Biochemist: What is the target, and where is the site?

Structural biologist: It is the response regulator of a C4-dicarboxylate transport system from Burkholderiaceae, possibly just one domain. The site is a largely helical surface and an adjoining loop.

Biochemist: The target sequence is: MPPLRERREDIVALFEHFMLVAAVRYQRPAPILSELQRQALMQRAWPGNVRELRNAADRLVLGVPEGGTRADALDDSTPLKERMEHYERAVIADTLARTGGAVSQAADLLQVGKATLYDKIKRYGL

Our starting binder, a helical minibinder of 78 residues, is: SDEALEKFARSLAAYLLKRMKRYKDPRITIRLSKAALEEMSKKQLKYFLKAVEELKKEGNTKIAEIIIKLVKKRLKKL

Predicted complex (target, then binder):
């Protein structure tokens, strides 16, 4: 089977396939991909090929954002604290983007104190 | 709960019908639909069938008919 980088049109179809499977498996709604997201999927190299694509779809459906996260850089050998901080940064960044930078609204969505969220934003360079 | 299953089935049916229009090749539509159906229990398939039939009445007839045939075929095997 040729690498995904040689089948760019198929990448989006295959990703949506994996999202549908994950949505049923985890009983969570499949998100609607924007045109920007679809183009990003096609431009990505996918060195882990089909397995990497499946994992990315699973993470999307489960609500684990990939924005700013290097999944191939954060494996089981990465210290627990570093893995937790990477995930936390990604979730905060995603929530800020969804609220247009409104920290108070993001704090409400994340169920954390506003002061705590400001500290994390500063710490993570967001 | 049956209410949660019905809501999820309707959401999934709407997603499938909306996104399958993007793929002009019927083999892609069939493949994506079959993958989702294979993950469903018999109870989920019944709710999903009802949801697709209701959405067919609102439009998306050709894609809905393909999915309905696939669901009924899957239910016969279970």
């Amino acid at each position: 089977m040729p690498p995904l980088r040689e089948r760019r049109e198929d990448i989006v179809a295959l990703f949506e396939h994996f999202m549908l499977v994950a949505a049923v498996r985890y009983q969570r709604p499949a998100p609607i991909l924007s045109e920007l997201q679809r183009q990003a999927l096609m431009q990505r190299a996918w060195p882990g090929n089909v397995r990497e694509l499946r994992n990315a779809a699973d993470r999307l459906v489960l609500g684990v954002p990939e924005g700013g996260t290097r999944a191939d850089a954060l494996d089981d050998s990465t210290p627990l604290k570093e893995r937790m901080e990477h995930y936390e940064r990604a979730v905060i960044a995603d929530t800020l983007a969804r609220t247009g930078g409104a920290v108070s609204q993001a704090a409400d969505l994340l169920q954390v104190g506003k002061a705590t969220l400001y500290d994390k934003i500063k710490r993570y360079g967001l | 709960s049956d209410e949660a299953l019905e809501k999820f089935a309707r959401s999934l049916a709407a997603y499938l019908l909306k996104r399958m229009k993007r793929y002009k090749d019927p083999r892609i539509t069939i493949r994506l639909s079959k993958a989702a159906l294979e993950e469903m229990s018999k109870k989920q398939l019944k709710y999903f069938l009802k949801a697709v039939e209701e959405l067919k009445k609102e439009g998306n007839t050709k894609i809905a008919e393909i999915i309905i045939k696939l669901v009924k075929k899957r239910l016969k095997k279970l």

How should I read the results?

Structural biologist: Every structure and outcome here comes from prediction, not measurement. The site spans the target's V12 to R25, its loop from Q27 to I32, and R38. Each design is compared with the baseline, the best so far.

Biochemist: What does M20L do in the binder's first helix?

Structural biologist: It is predicted to be neutral. Neither side chain keeps in contact with the target, so the starting design stays the baseline.

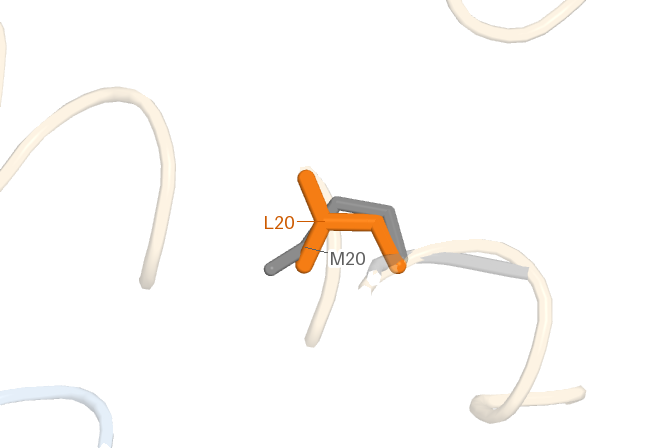
M20L, with no target residue near enough to draw; in close-ups, old side chains are gray, new ones orange and target residues blue. These views use one predicted model apiece and draw its polar contacts as dashes; the description keeps to bonds found in a majority of the models.

Biochemist: And R19V/E39Y, in the first and second helices?

Structural biologist: No change is expected. V19 removes a positive charge near the target's R38 and meets its E16. Y39 still covers the target's V21 and V24 but gives up a salt bridge to R25. Gain and loss may cancel.

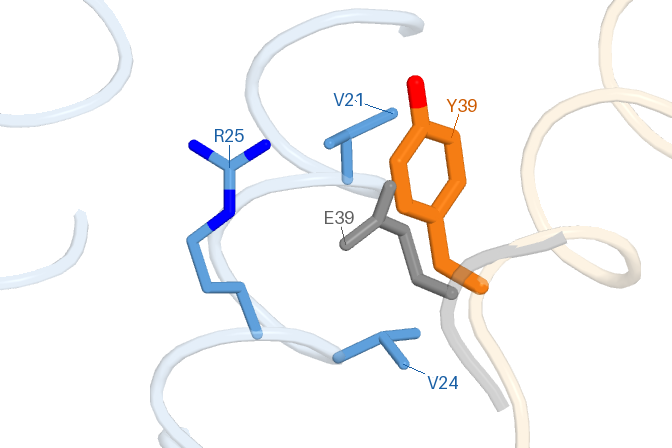
E39Y beside the target's V21, V24 and R25.

Biochemist: What about Y15F, in the first helix?

Structural biologist: The prediction is neutral. Y15 lies against the target's L20, A30 and I32, but the mutant's placement is too uncertain to say what phenylalanine does.

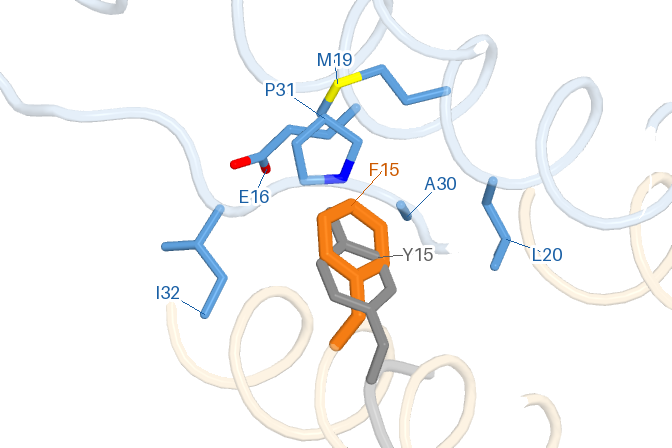
Y15F near the target's L20, A30 and I32.

Biochemist: Suppose we take L12F/Y15Q in that helix?

Structural biologist: That is predicted to be beneficial, and becomes the baseline. L12 only grazes the target's L20 and V24, whereas F12 rests against both and A23. Q15 trades tyrosine's packing for a hydrogen bond to the target's A30 backbone, and the binder's R19 now bonds to the same loop. Fuller hydrophobic cover and backbone pairing could both contribute.

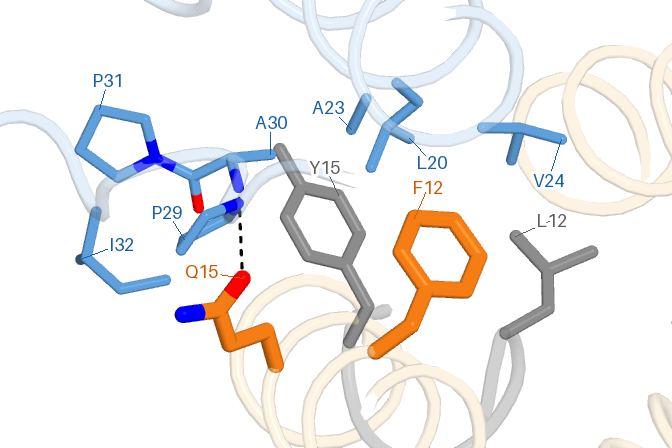
L12F/Y15Q with the target's L20, A23, V24 and A30.

Biochemist: How does T29L/K34R fare, in the second helix?

Structural biologist: It should make no difference. Neither position engages the target consistently, before or after, and the baseline stands.

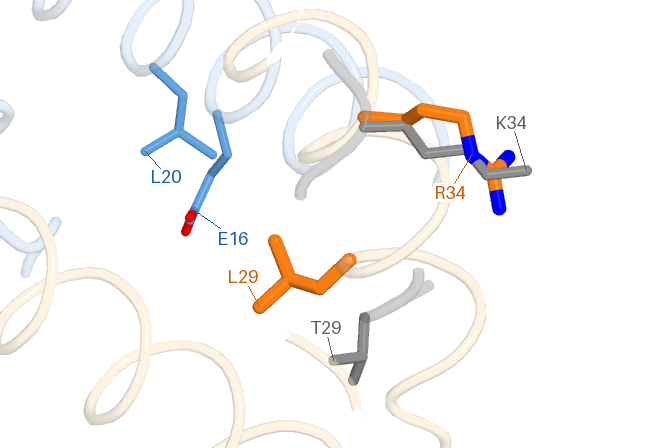
T29L/K34R with the target's E16 and L20.

Biochemist: And A36F/M40L, in that helix and the following loop?

Structural biologist: It is expected to hurt badly. A36 skims the target's L20 and V24, and M40 leans on V24. The mutant cannot be placed reliably. Phenylalanine may be too bulky here, though losing methionine could also matter.

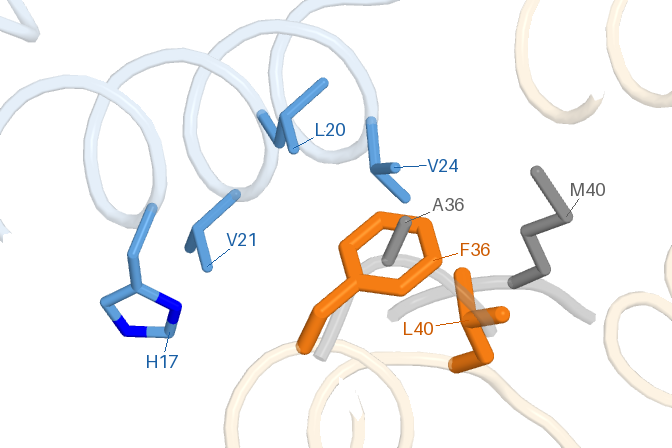
A36F/M40L with the target's L20, V21 and V24.

Biochemist: What does Q44M do in the third helix?

Structural biologist: It is expected to help, and we carry it forward. Glutamine hardly reaches the target's V24 and Q27, while methionine settles against both. A flexible nonpolar chain probably suits the valine better than an amide does.

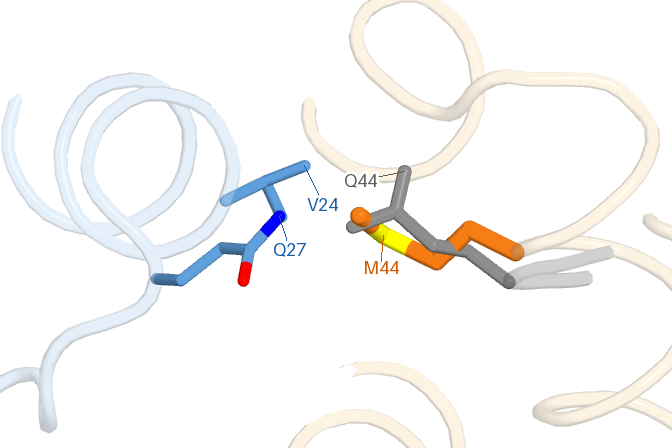
Q44M beside the target's V24 and Q27.

Biochemist: What about R19I, in the first helix?

Structural biologist: This is predicted to be beneficial and joins the baseline. R19 has a salt bridge to the target's E16, touches L20 and hydrogen bonds to the A30 and P31 backbone. Isoleucine gives those up to sit against the target's I32, while the binder's F12, R22 and Y23 pick up contacts with A30, R38 and A13, respectively. Closer nonpolar packing apparently outweighs the polar bonds.

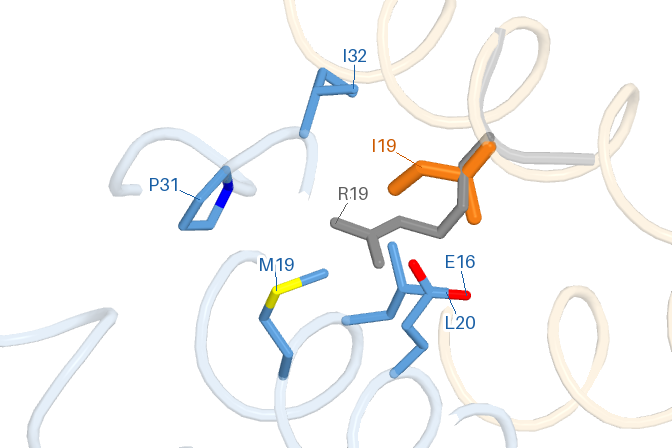
R19I among the target's E16, L20, P31 and I32.

Biochemist: And K18L/A36G, across the first two helices?

Structural biologist: The pair is predicted to be deleterious, so we drop it. L18 touches the target's I32 just as lysine does. G36 loses alanine's faint contact with the target's L20, and the binder's M44 leaves V24. Glycine may loosen the helix, but its effect is not isolated.

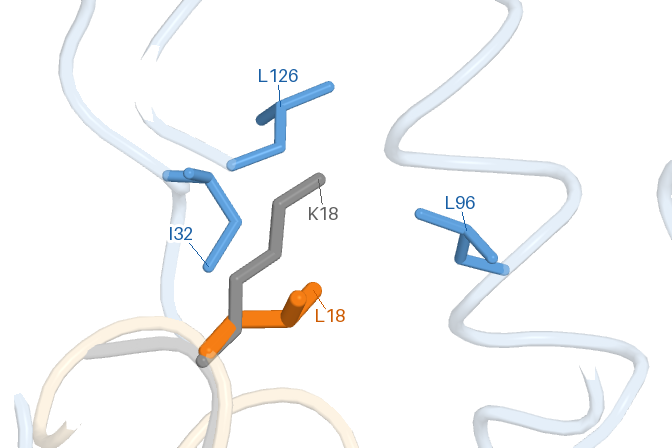
K18L with the target's I32, L96 and L126.

Biochemist: How about L32N/A35V, in the second helix?

Structural biologist: Expect it to hurt. N32 keeps leucine's contact with the target's H17 and adds hydrogen bonds to H17 and the A13 backbone. V35 extends from H17 to V21, but the binder's M44 again leaves V24. Extra hydrogen bonds may not repay the cost of burying an amide.

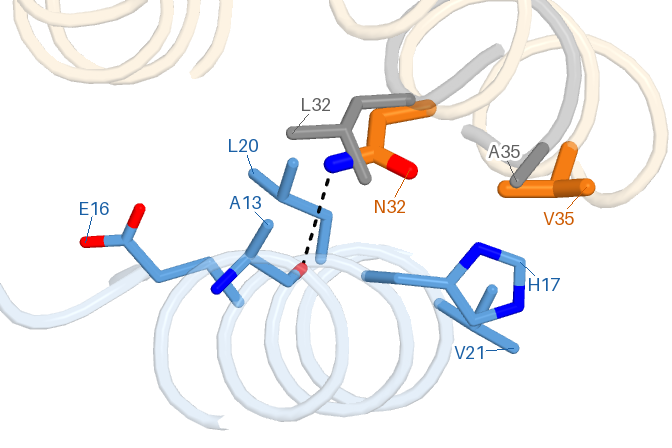
L32N/A35V with the target's A13, H17 and V21.

Biochemist: And L32E/A35L at the same positions?

Structural biologist: That is predicted to be strongly deleterious. Both original residues touch the target's H17, and the mutant has no dependable arrangement. A negative charge near the target's E16, or crowding by leucine, might be responsible.

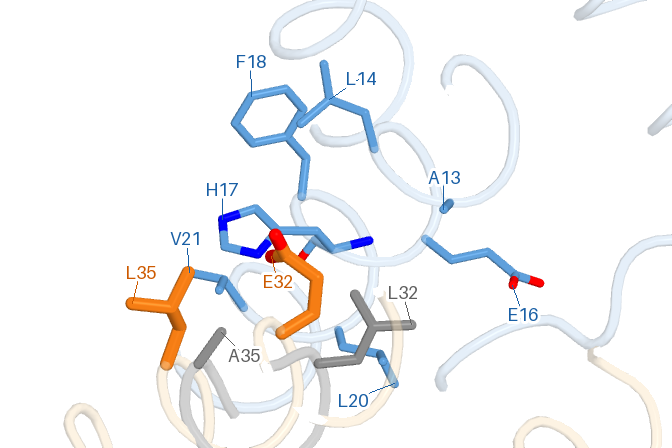
L32E/A35L overlaid near the target's E16, H17 and V21.

Biochemist: What does A35S do alone?

Structural biologist: It is expected to hurt, so alanine stays. Serine replaces nonpolar contact with the target's H17 by a hydrogen bond, which may not compensate for stripping water from its hydroxyl.

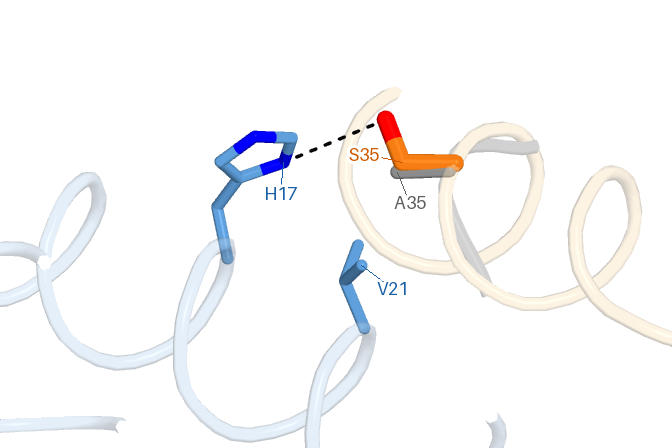
A35S beside the target's H17 and V21.

Biochemist: What of L16M/L32M, in the first and second helices?

Structural biologist: The predicted effect is beneficial, making this the baseline. M16 keeps leucine's contact with the target's L20. M32 spreads from the target's H17 to A13, E16 and L20, and the binder's R22 gains a salt bridge to E16. Methionine's reach at 32 is a plausible cause, though the two mutations are not separated.

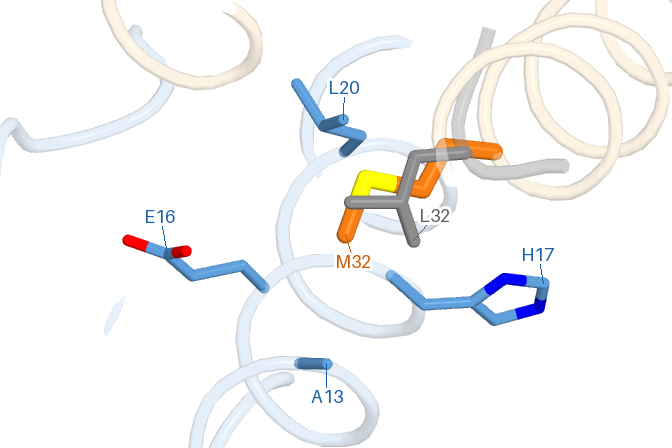
L32M against the target's A13, E16, H17 and L20.

Biochemist: And L5I/A36V, in those same helices?

Structural biologist: It is predicted to be neutral, and the baseline holds. I5 loses a glancing contact with the target's Q27. V36 reaches the target's L20, but the binder's M32 lets go of it, so the contact seems merely to change hands.

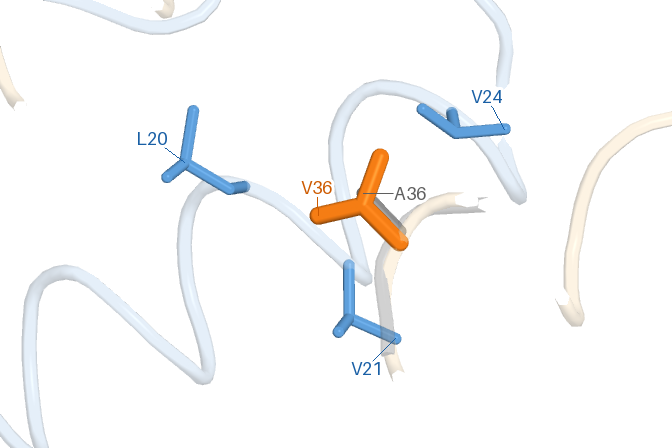
A36V with the target's L20, V21 and V24.

Biochemist: How does A35V fare by itself?

Structural biologist: The prediction is deleterious. Valine presses on the target's H17 and V21, which alanine now only brushes, and the binder's E39 packs less against R25. Together with the serine result, this suggests a position that prefers something both small and nonpolar.

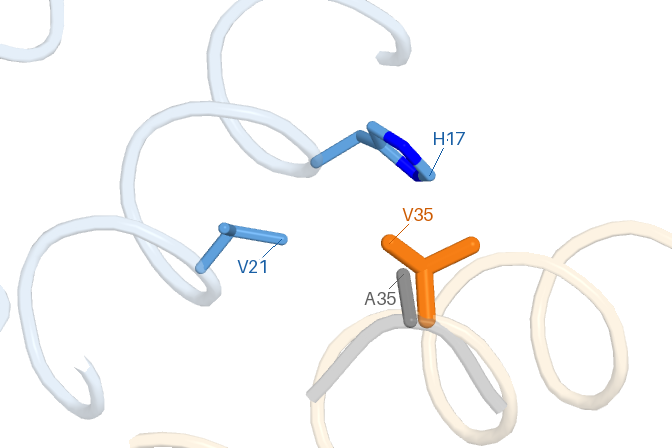
A35V beside the target's H17 and V21.

Biochemist: What about A64S, in the fourth helix?

Structural biologist: No effect is expected, and we keep alanine. Both residues lie away from the target.

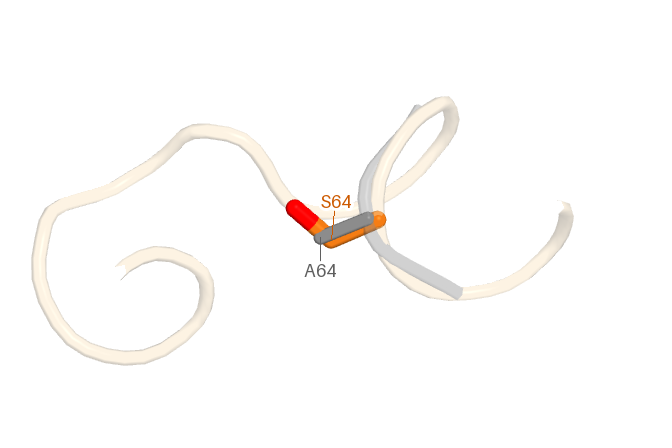
A64S, with no target residue near enough to draw.

Biochemist: And F8A/F12L, in the first helix?

Structural biologist: That is expected to hurt. A8 loses the ring's contacts with the target's V24, Q27 and R28, and L12 only skims L20, A23 and V24. The smaller side chains probably leave this patch poorly covered, so both rings stay.

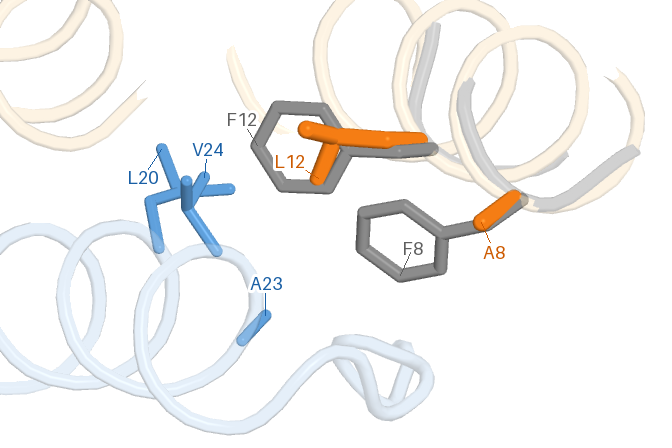
F8A/F12L with the target's L20, A23 and V24.

Biochemist: What does K18R/E39D do, across the first two helices?

Structural biologist: It is predicted to be deleterious, although both charges are conserved. R18 still touches the target's I32. D39 retains the salt bridge to the target's R25 but no longer lies along V21, V24 and R25, and the binder's F8 loses V24. Aspartate may simply be too short, though arginine could share the blame.

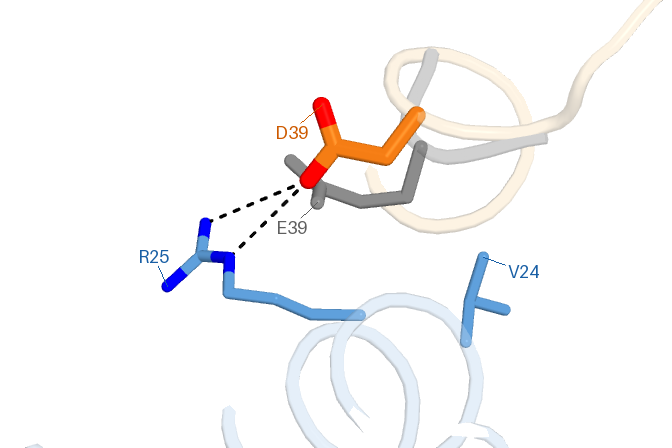
E39D near the target's V24 and R25.

Biochemist: And F12S/I19K, in the first helix?

Structural biologist: It is expected to hurt severely. In the baseline, F12 covers the target's L20, A23 and V24, and I19 its E16, L20 and I32. The mutant's position is unresolved, plausibly because polar residues replace both hydrophobic anchors.

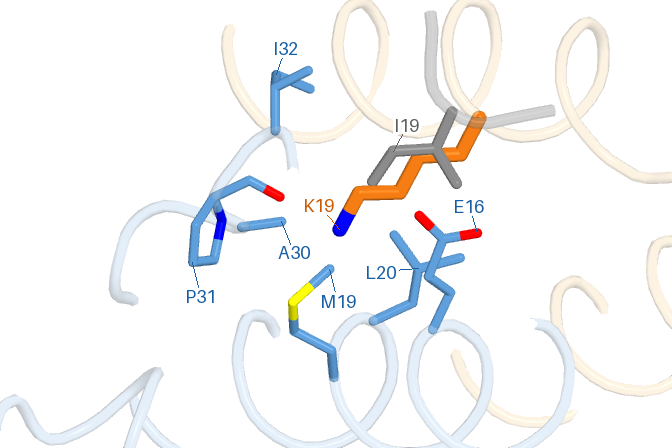
F12S/I19K, showing I19K overlaid near the target's E16, L20 and I32.

Biochemist: Which design is best overall?

Structural biologist: The one carrying L12F/Y15Q/L16M/R19I/L32M/Q44M. It is predicted to be far better than the start, with a confidently modelled interface. Its sequence is: SDEALEKFARSFAAQMLKIMKRYKDPRITIRMSKAALEEMSKKMLKYFLKAVEELKKEGNTKIAEIIIKLVKKRLKKL

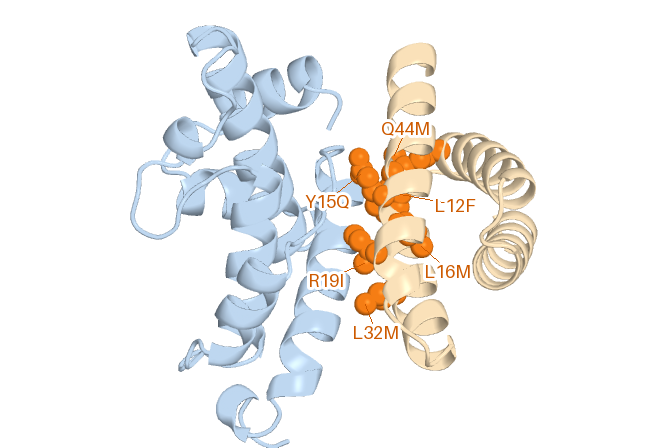
The final complex, with the target pale blue, the binder pale orange and mutated side chains as orange spheres.

Biochemist: So what does this target want from a binder?

Structural biologist: The predictions favor broad nonpolar cover of the target's L20, A23, V24 and I32. On the binder, that means aromatic rings at 8 and 12, isoleucine at 19, and flexible methionines at 16, 32, 40 and 44. Only I19 and M44 show their benefit as single mutations.

Around that core, the favored design pairs Q15 with the target's A30 backbone, R22 and Y23 with its E16, and E39 with its R25, where glutamate is long enough to pack as well.

The predictions favor keeping alanine at 35, and caution against glycine or a bulky ring at 36, polar residues at 12 or 32, and a positive charge at 19, though most of that evidence comes from paired mutations. An added hydrogen bond is no guarantee of improvement, and changes away from the interface are expected to do little.